A phenylalanine sits on a loop between two strands of the target, Immunity protein 50 of a polymorphic toxin system from Cohnella. That ring and the strands beside it form the site for a 64-residue minibinder. All structures and binding effects described here are model predictions, and experiments might show something different.

Target sequence: MVIHFASSGAQLGSFKPFEVGDEEVVLTGLWLDNLEPSHRIVLEIEIGWDKPITSDLGELEIMIRKGDPNGEIVEWTQENCFNSTLTKIEVSTGEESSFQNYVLTVKSLGTRARIIGPYLLKGSVLTK

Starting binder: RKFLFATKRRFQIGGEEQIKYVFYIKVEGKIRRVSLTIPEEEEDLFDEIAEEVLEDLLRKRRRR

Backbone model:
Amino acid sequence: MVIHFASSGAQLGSFKPFEVGDEEVVLTGLWLDNLEPSHRIVLEIEIGWDKPITSDLGELEIMIRKGDPNGEIVEWTQENCFNSTLTKIEVSTGEESSFQNYVLTVKSLGTRARIIGPYLLKGSVLTK
Amino acid sequence: RKFLFATKRRFQIGGEEQIKYVFYIKVEGKIRRVSLTIPEEEEDLFDEIAEEVLEDLLRKRRRR
Repeated sequence: MVIHFASSGAQLGSFKPFEVGDEEVVLTGLWLDNLEPSHRIVLEIEIGWDKPITSDLGELEIMIRKGDPNGEIVEWTQENCFNSTLTKIEVSTGEESSFQNYVLTVKSLGTRARIIGPYLLKGSVLTK
Repeated sequence: RKFLFATKRRFQIGGEEQIKYVFYIKVEGKIRRVSLTIPEEEEDLFDEIAEEVLEDLLRKRRRR
């Protein structure tokens, strides 16, 4: 059962598409509170992105970090696409603290990704 | 063999048929998830593209 949730992101068309390069950048983040060790946290990520015209194959590294943009990685994945895609990822985790900040970051070695939107980080707090 | 197992799903983006492959690989003691999304019309190139993606990833593991 969902106790509460938070979300943060950007809708398609609400920002100018931008390329992602070697340096990790923050897309968005969210704050969850009223956490208990018995709670389950489900993080949901959506990212619309495509490959730059100069690349043969799109590549995007996606991380969820906790605390801050340099914090512990909760989830890492590498997404590859031929042209464009809407990446959706779900991660289940737990926290011992009563609160946690989660940060969604991306990077693309060799600049092989462009964020076009939407992008979303949603965190749901559930009972077992 | 470069991965533990893989899954394959078909779906549509904007009316175009796509195939998503998800690979689970072990890199330096950690299991990592890597995906590859291709148009259905390019499925016959899958083995070549997948091999290049996985080789490139394994090469990158040394940047730690």

At the start, binder strand 3 pairs with the target through backbone hydrogen bonds from R33, S35 and T37 to target Q78, N80 and F82. Binder I38, P39, E42 and I49 gather around F82, the loop phenylalanine. Binder K20 and R33 form salt bridges with target E79, while binder R32 and L57 rest on target W76. Each trial alters the template, meaning the best design so far.

Q: In trial 1, what do the binder substitutions I38->M + L57->V do?

A: They are predicted to boost binding and become part of the template. On strand 3, methionine keeps isoleucine's contact with target F82. On the helix, the shorter valine leaves target W76 and only grazes Q78, which gains a hydrogen bond from binder D56. That bond may help, but neither substitution is tested alone.

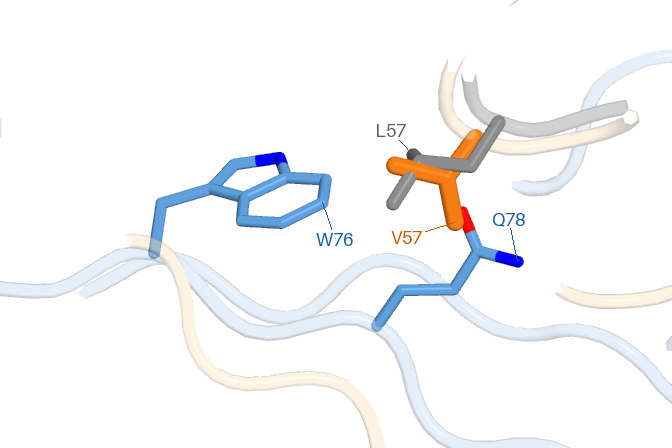
Binder L57->V beside target W76 and Q78, with the old side chain gray, the new one orange and target residues blue. Throughout, dashed lines are the polar contacts of just the one model drawn; the text follows the consensus of the predictions, so the two can differ.

Q: How does the helix take D56->S + L58->I + R61->K in trial 2?

A: Predicted binding gets a boost, and all three carry forward. Serine keeps the hydrogen bond to target Q78, giving up aspartate's salt bridge with target R112 but also its proximity to the like charge of target E59. Binder positions 58 and 61 make no lasting contact. Binder V57 settles onto target W76 and Q78, and L36 onto F82, though K60 loses a salt bridge with target E61. Less repulsion and closer packing plausibly outweigh the lost bridges.

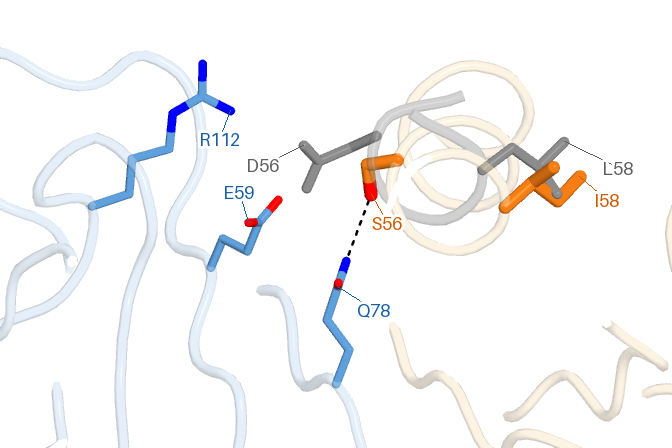
Binder D56->S + L58->I, with target E59, Q78 and R112.

Q: What comes of T37->M + P39->V + V57->Y in trial 3?

A: This set is predicted to diminish binding sharply. In the template, T37 pairs with the backbone of target N80 and F82, P39 lies against F82, and V57 touches W76 and Q78. The variant cannot be placed reliably, so there are no new contacts to explain the loss.

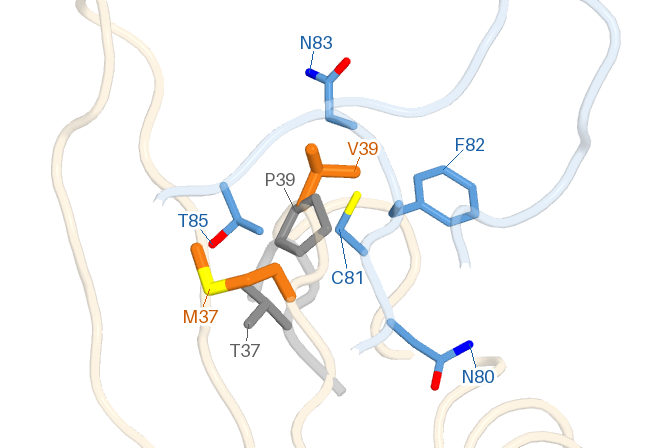
Binder T37->M + P39->V near target N80, C81, F82 and T85.

Q: Trial 4 makes K20->G + R33->Q + V57->I. What follows?

A: Predicted binding is greatly diminished, again without a trustworthy bound structure. Binder R33 had hydrogen bonds to target T77 and Q78 and a salt bridge with E79, which neutral glutamine cannot form. Glycine might also loosen binder strand 2, and isoleucine adds bulk where valine met target W76. These causes cannot be separated.

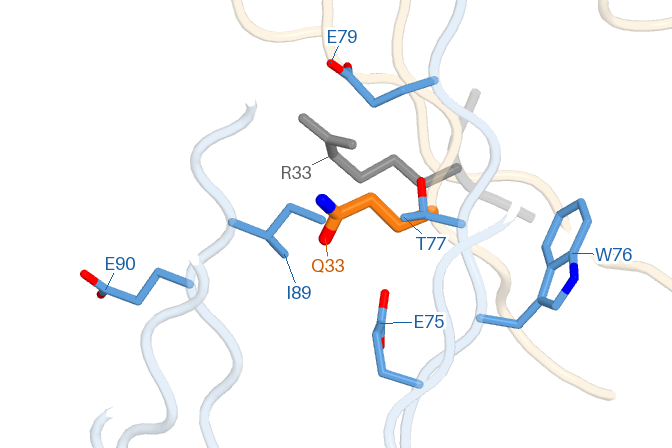
Binder R33->Q near target W76, T77 and E79.

Q: What about K20->R + R33->Y, in trial 5?

A: The pair is expected to diminish binding severely. Binder Y33 lies on target T77 and keeps a backbone hydrogen bond to it, but loses the pairing with Q78 and the salt bridge with E79. Binder R20 forms its own bridge to E79, which suggests that a charge supplied from strand 2 does not replace everything R33 does.

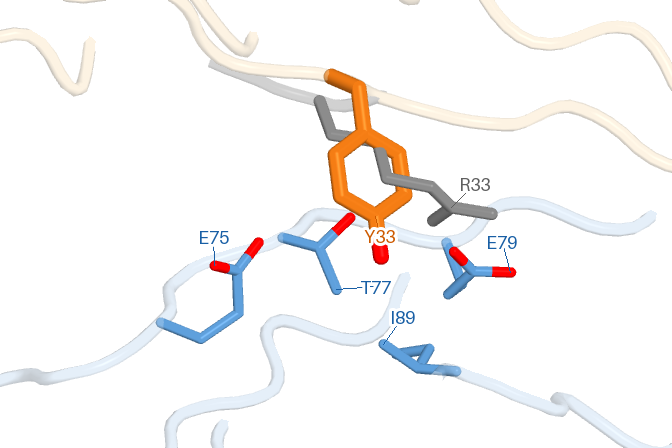
Binder R33->Y beside target T77 and E79.

Q: Trial 6 trims two side chains with S35->A + I49->V. What is the effect?

A: The trimming is predicted to boost binding, giving a new template. Binder A35 gives up serine's hydrogen bond to target E79 but retains the backbone bonds to Q78 and N80. Binder V49 still reaches target L57 and F82, and I13 gains contact with target T85. The serine hydroxyl appears dispensable, perhaps because water can satisfy the glutamate equally well.

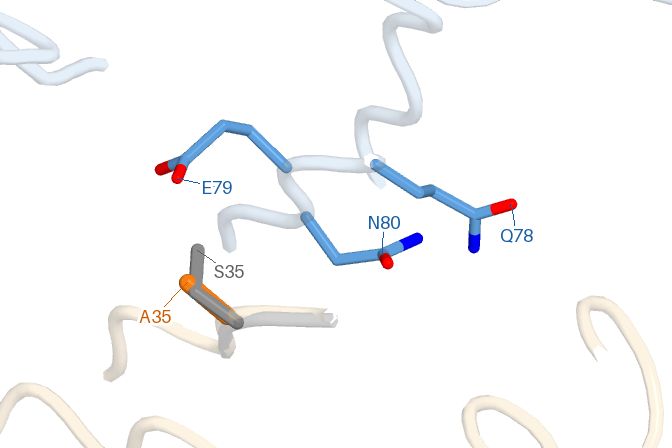
Binder S35->A opposite target Q78, E79 and N80.

Q: What does R32->Y do by itself in trial 7?

A: It boosts predicted binding and is kept. Both side chains lie on target W76, but an aromatic ring probably suits the flat indole better. Binder K61 also reaches W76, and K60 regains its bridge to target E61, while I13 and V34 lose their packing. Here the gain belongs to one substitution.

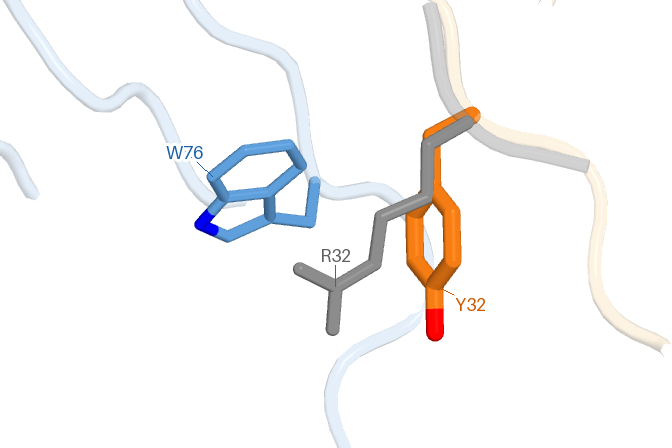
Binder R32->Y against target W76.

Q: In trial 8, how does strand 3 respond to A35->V + L36->F?

A: Binding is predicted to diminish. Binder V35 keeps the strand pairing and adds contact with target E79, but F36 touches only N80, where leucine also reached F82. Binder P39 leaves F82 too, and K20 loses its bridge to E79. The added bulk may shift how the strand sits.

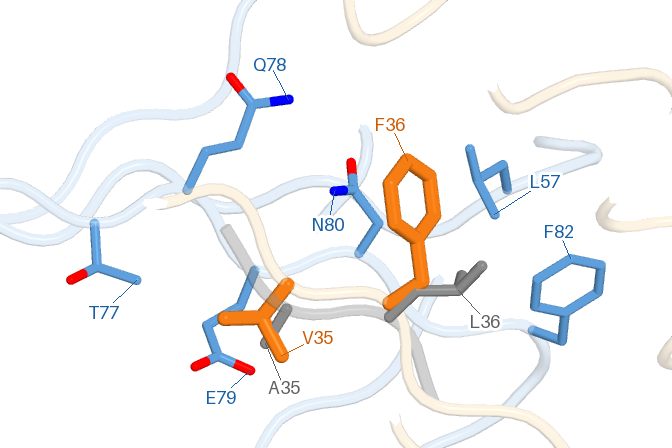
Binder A35->V + L36->F, with target Q78, E79, N80 and F82.

Q: Where does T37->Y + V53->S + K61->L lead in trial 9?

A: It is predicted to diminish binding greatly. Binder Y37 spreads over target E79, C81, T85 and T87, and L61 stays on W76. However, S53 only brushes target N80, where valine was packed, Y32 leaves W76, and K20 loses its bridge to E79. New contacts in one place seem unable to repay losses in others.

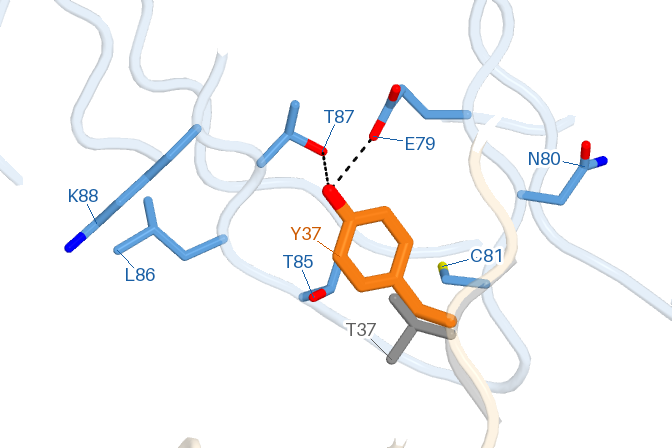
Binder T37->Y among target E79, C81, T85 and T87.

Q: Trial 10 combines R33->M + A35->H + L36->F. How does it fare?

A: Modelled binding diminishes steeply. Of arginine's contacts, binder M33 retains only the backbone bond to target T77. Binder H35 stays paired and leans on E79, while F36 again misses target F82. The helix also loses contacts with target Q78 and N80, so the disturbance appears to spread beyond the strand.

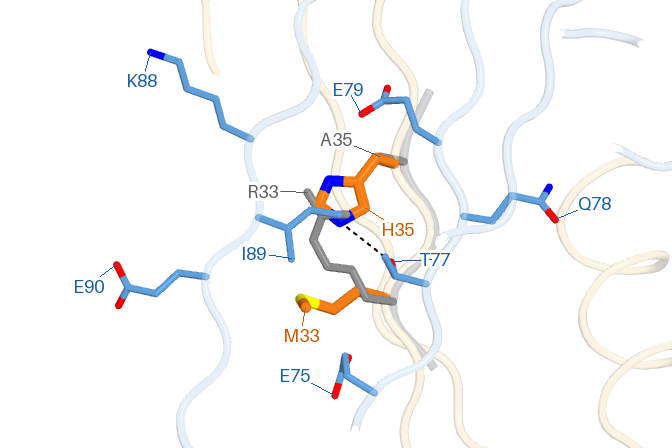
Binder R33->M + A35->H near target T77, Q78 and E79.

Q: What happens with the two lysines of trial 11, Y32->K + E42->K?

A: Together they are predicted to diminish binding heavily. Binder K32 still touches target W76 and K42 still touches F82, although L36 slips off F82. Removing the ring favored in trial 7 and reversing a loop charge may both matter, but the contacts explain little of so large a drop.

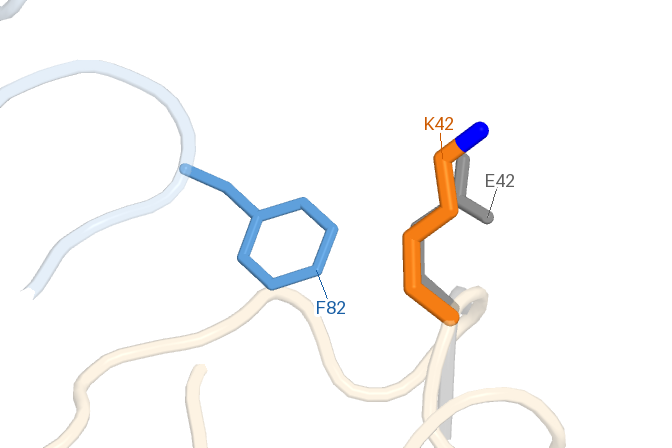
Binder E42->K beside target F82.

Q: How does trial 12, R33->H + M38->Y, compare with the template?

A: Its predicted binding is much diminished. Binder H33 keeps hydrogen bonds to target T77 but loses Q78 and E79, while Y38 stays on F82. Binder S56 also loses its bond to Q78. Histidine is short and mostly neutral, so the missing salt bridge is a likely contributor.

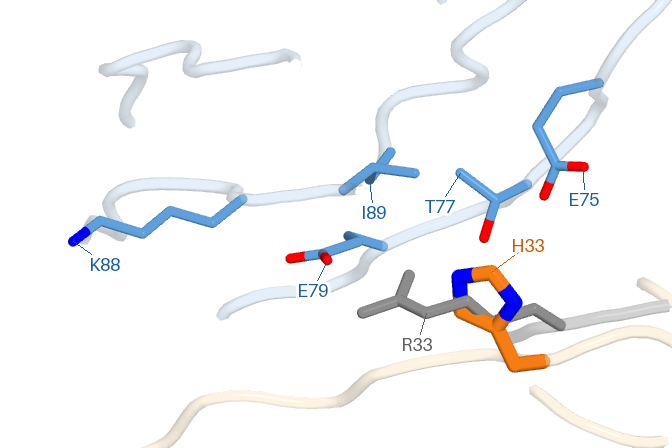
Binder R33->H near target T77 and E79.

Q: And K20->R + Y32->L, in trial 13?

A: These are expected to diminish binding strongly. Binder R20 trades lysine's salt bridge with target E79 for hydrogen bonds to T85 and the L86 backbone. Binder L32 meets W76 without an aromatic face, and S56 lets go of Q78. Either substitution could be responsible.

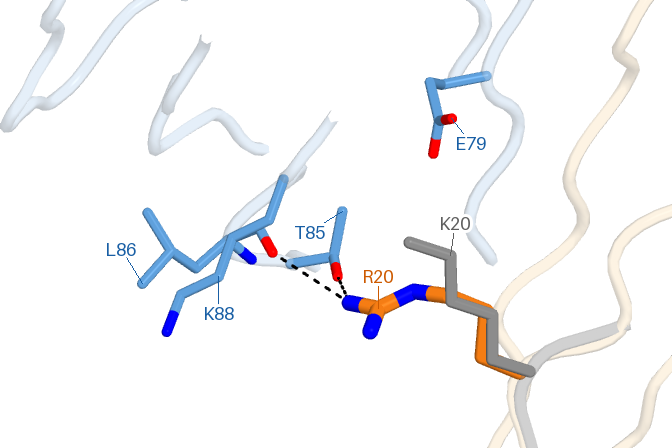
Binder K20->R, with target E79, T85 and L86.

Q: Trial 14 brings A6->S + I13->L + M38->R. What results?

A: The combination is predicted to boost binding and becomes the template. On strand 1, L13 nestles against target S84 and T85, where isoleucine only skimmed S84, and S6 has no stable target contact. Binder R38 keeps methionine's contact with F82, now joined by binder F46. Binder K20 adds a bond to the target L86 backbone, although R33 loses its pairing with Q78. Fuller packing around the target loop may explain the gain.

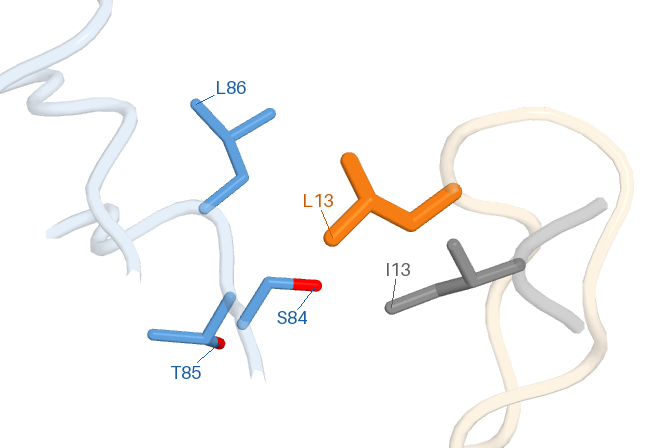
Binder I13->L beside target S84, T85 and L86.

Q: What do the nonpolar substitutions R38->L + V53->I + K61->M do in trial 15?

A: They sharply diminish predicted binding. Binder L38 and M61 keep the contacts with target F82 and W76, and I53 reaches target L57 as well as N80. Yet binder F46 leaves F82, L13 leaves S84, and K20 loses its bond to L86. The larger residue at 53 may nudge the helix out of position.

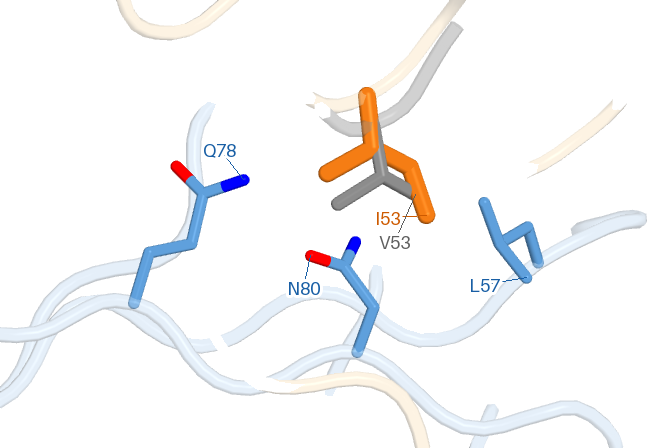
Binder V53->I near target L57, Q78 and N80.

Q: In trial 16, what is the effect of T7->D + E42->D + V53->I?

A: Binding is predicted to diminish by a wide margin. Binder position 7 stays off the interface, and D42 still touches target F82. Once more I53 gains target L57 while binder F46 loses F82. The repetition strengthens the suspicion that position 53 has little spare room, without proving it.

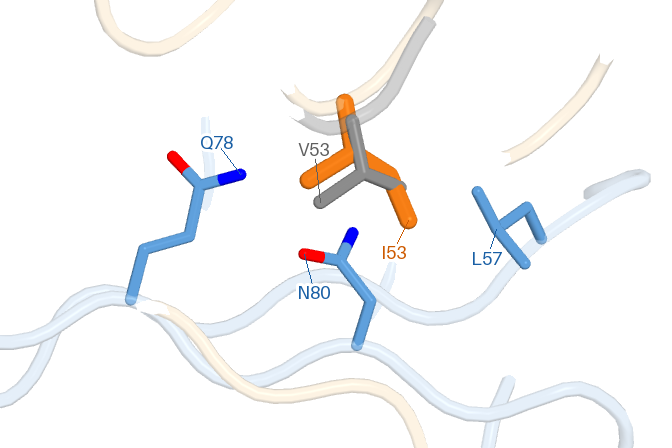
Binder V53->I, with target L57, Q78 and N80 drawn.

Q: Trial 17 shifts the binder's charge with E28->R + E43->A. What changes?

A: Predicted binding is essentially unchanged, and the template stays. Neither position, in a loop and on the helix respectively, holds a target contact before or after, which probably explains the tolerance.

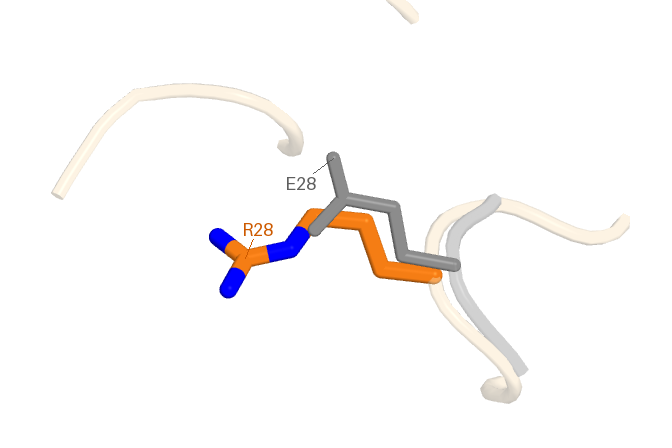
Binder E28->R, with no target residue near enough to draw.

Q: How does F11->M + K20->P + E42->Y play out in trial 18?

A: It is predicted to diminish binding severely. Binder P20 loses both the salt bridge with target E79 and the bond to L86. Proline also lacks a backbone NH and may distort strand 2. Binder M11 gives up a faint contact with T85 and L86, while Y42 remains on F82, so proline is the likeliest cause.

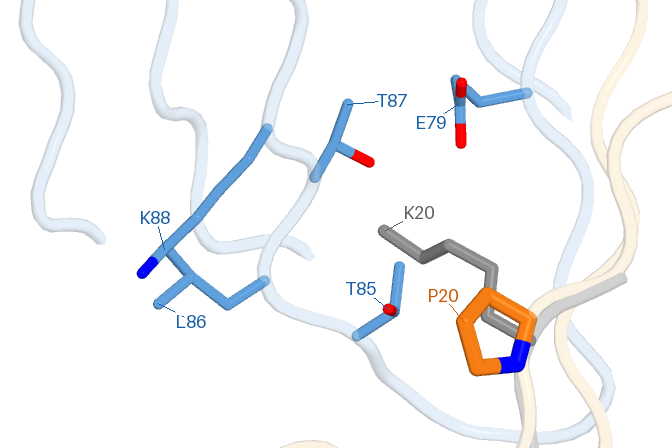
Binder K20->P near target E79, T85 and L86.

Q: What does trial 19, V34->Q + E42->Y + V53->Q, produce?

A: Predicted binding is greatly diminished, and no dependable bound arrangement emerges. In the template, V34 lightly touches target T77 and Q78, E42 lies on F82, and V53 rests on N80. Long polar glutamines may fit poorly where compact valines sat, but no contacts are available to check this.

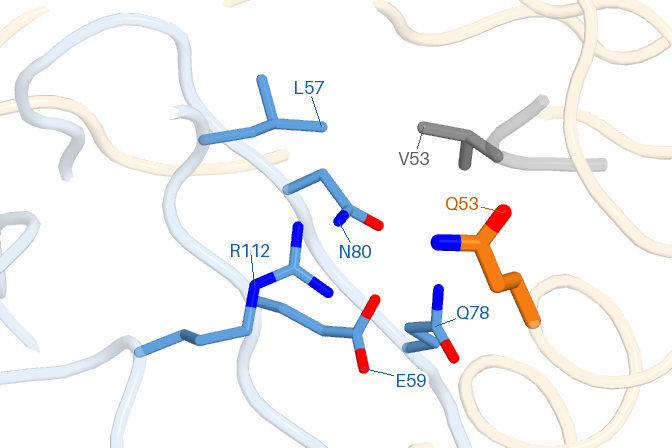
Binder V53->Q, with the variant laid onto the template's pose, near target L57, Q78 and N80.

The best design overall is the template from trial 14, which is predicted to bind far better than the start. It carries A6->S + I13->L + R32->Y + S35->A + I38->R + I49->V + D56->S + L57->V + L58->I + R61->K.

Final binder: RKFLFSTKRRFQLGGEEQIKYVFYIKVEGKIYRVALTRPEEEEDLFDEVAEEVLESVIRKKRRR

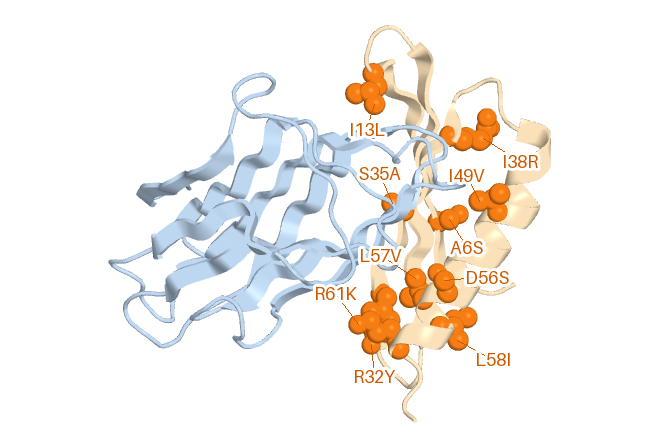
The final complex, with the target pale blue, the binder pale orange and side chains that differ from the start as orange spheres.

For this target, the predictions favor a binder strand whose positions 35 and 37 pair with the backbone of target Q78, N80 and F82, with small alanine at 35, leucine at 36 and threonine at 37. They also favor arginine at binder 33 and lysine at 20, both bridging to target E79. Every variant replacing either has much weaker predicted binding, though always alongside other substitutions.

The target's two aromatic residues appear to reward packing. Target W76 is best served by tyrosine at binder 32, with V57 and K61 alongside. Target F82 is surrounded by binder L36, R38, P39, E42, F46 and V49, where even long charged side chains can offer a packing surface. Leucine at binder 13 covers target S84 and T85. On the helix, the predictions favor compact valine at 53 against target N80, neutral serine at 56 bonding to Q78, and lysine at 60 meeting target E59 and E61.

The predictions argue against removing the positive charges near target E79, putting glycine or proline at binder 20, and enlarging binder positions 35 to 37. Replacing binder E42 or V53 also looks unfavorable, even with a similar residue. These cautions all come from combined substitutions, so each position's share remains uncertain.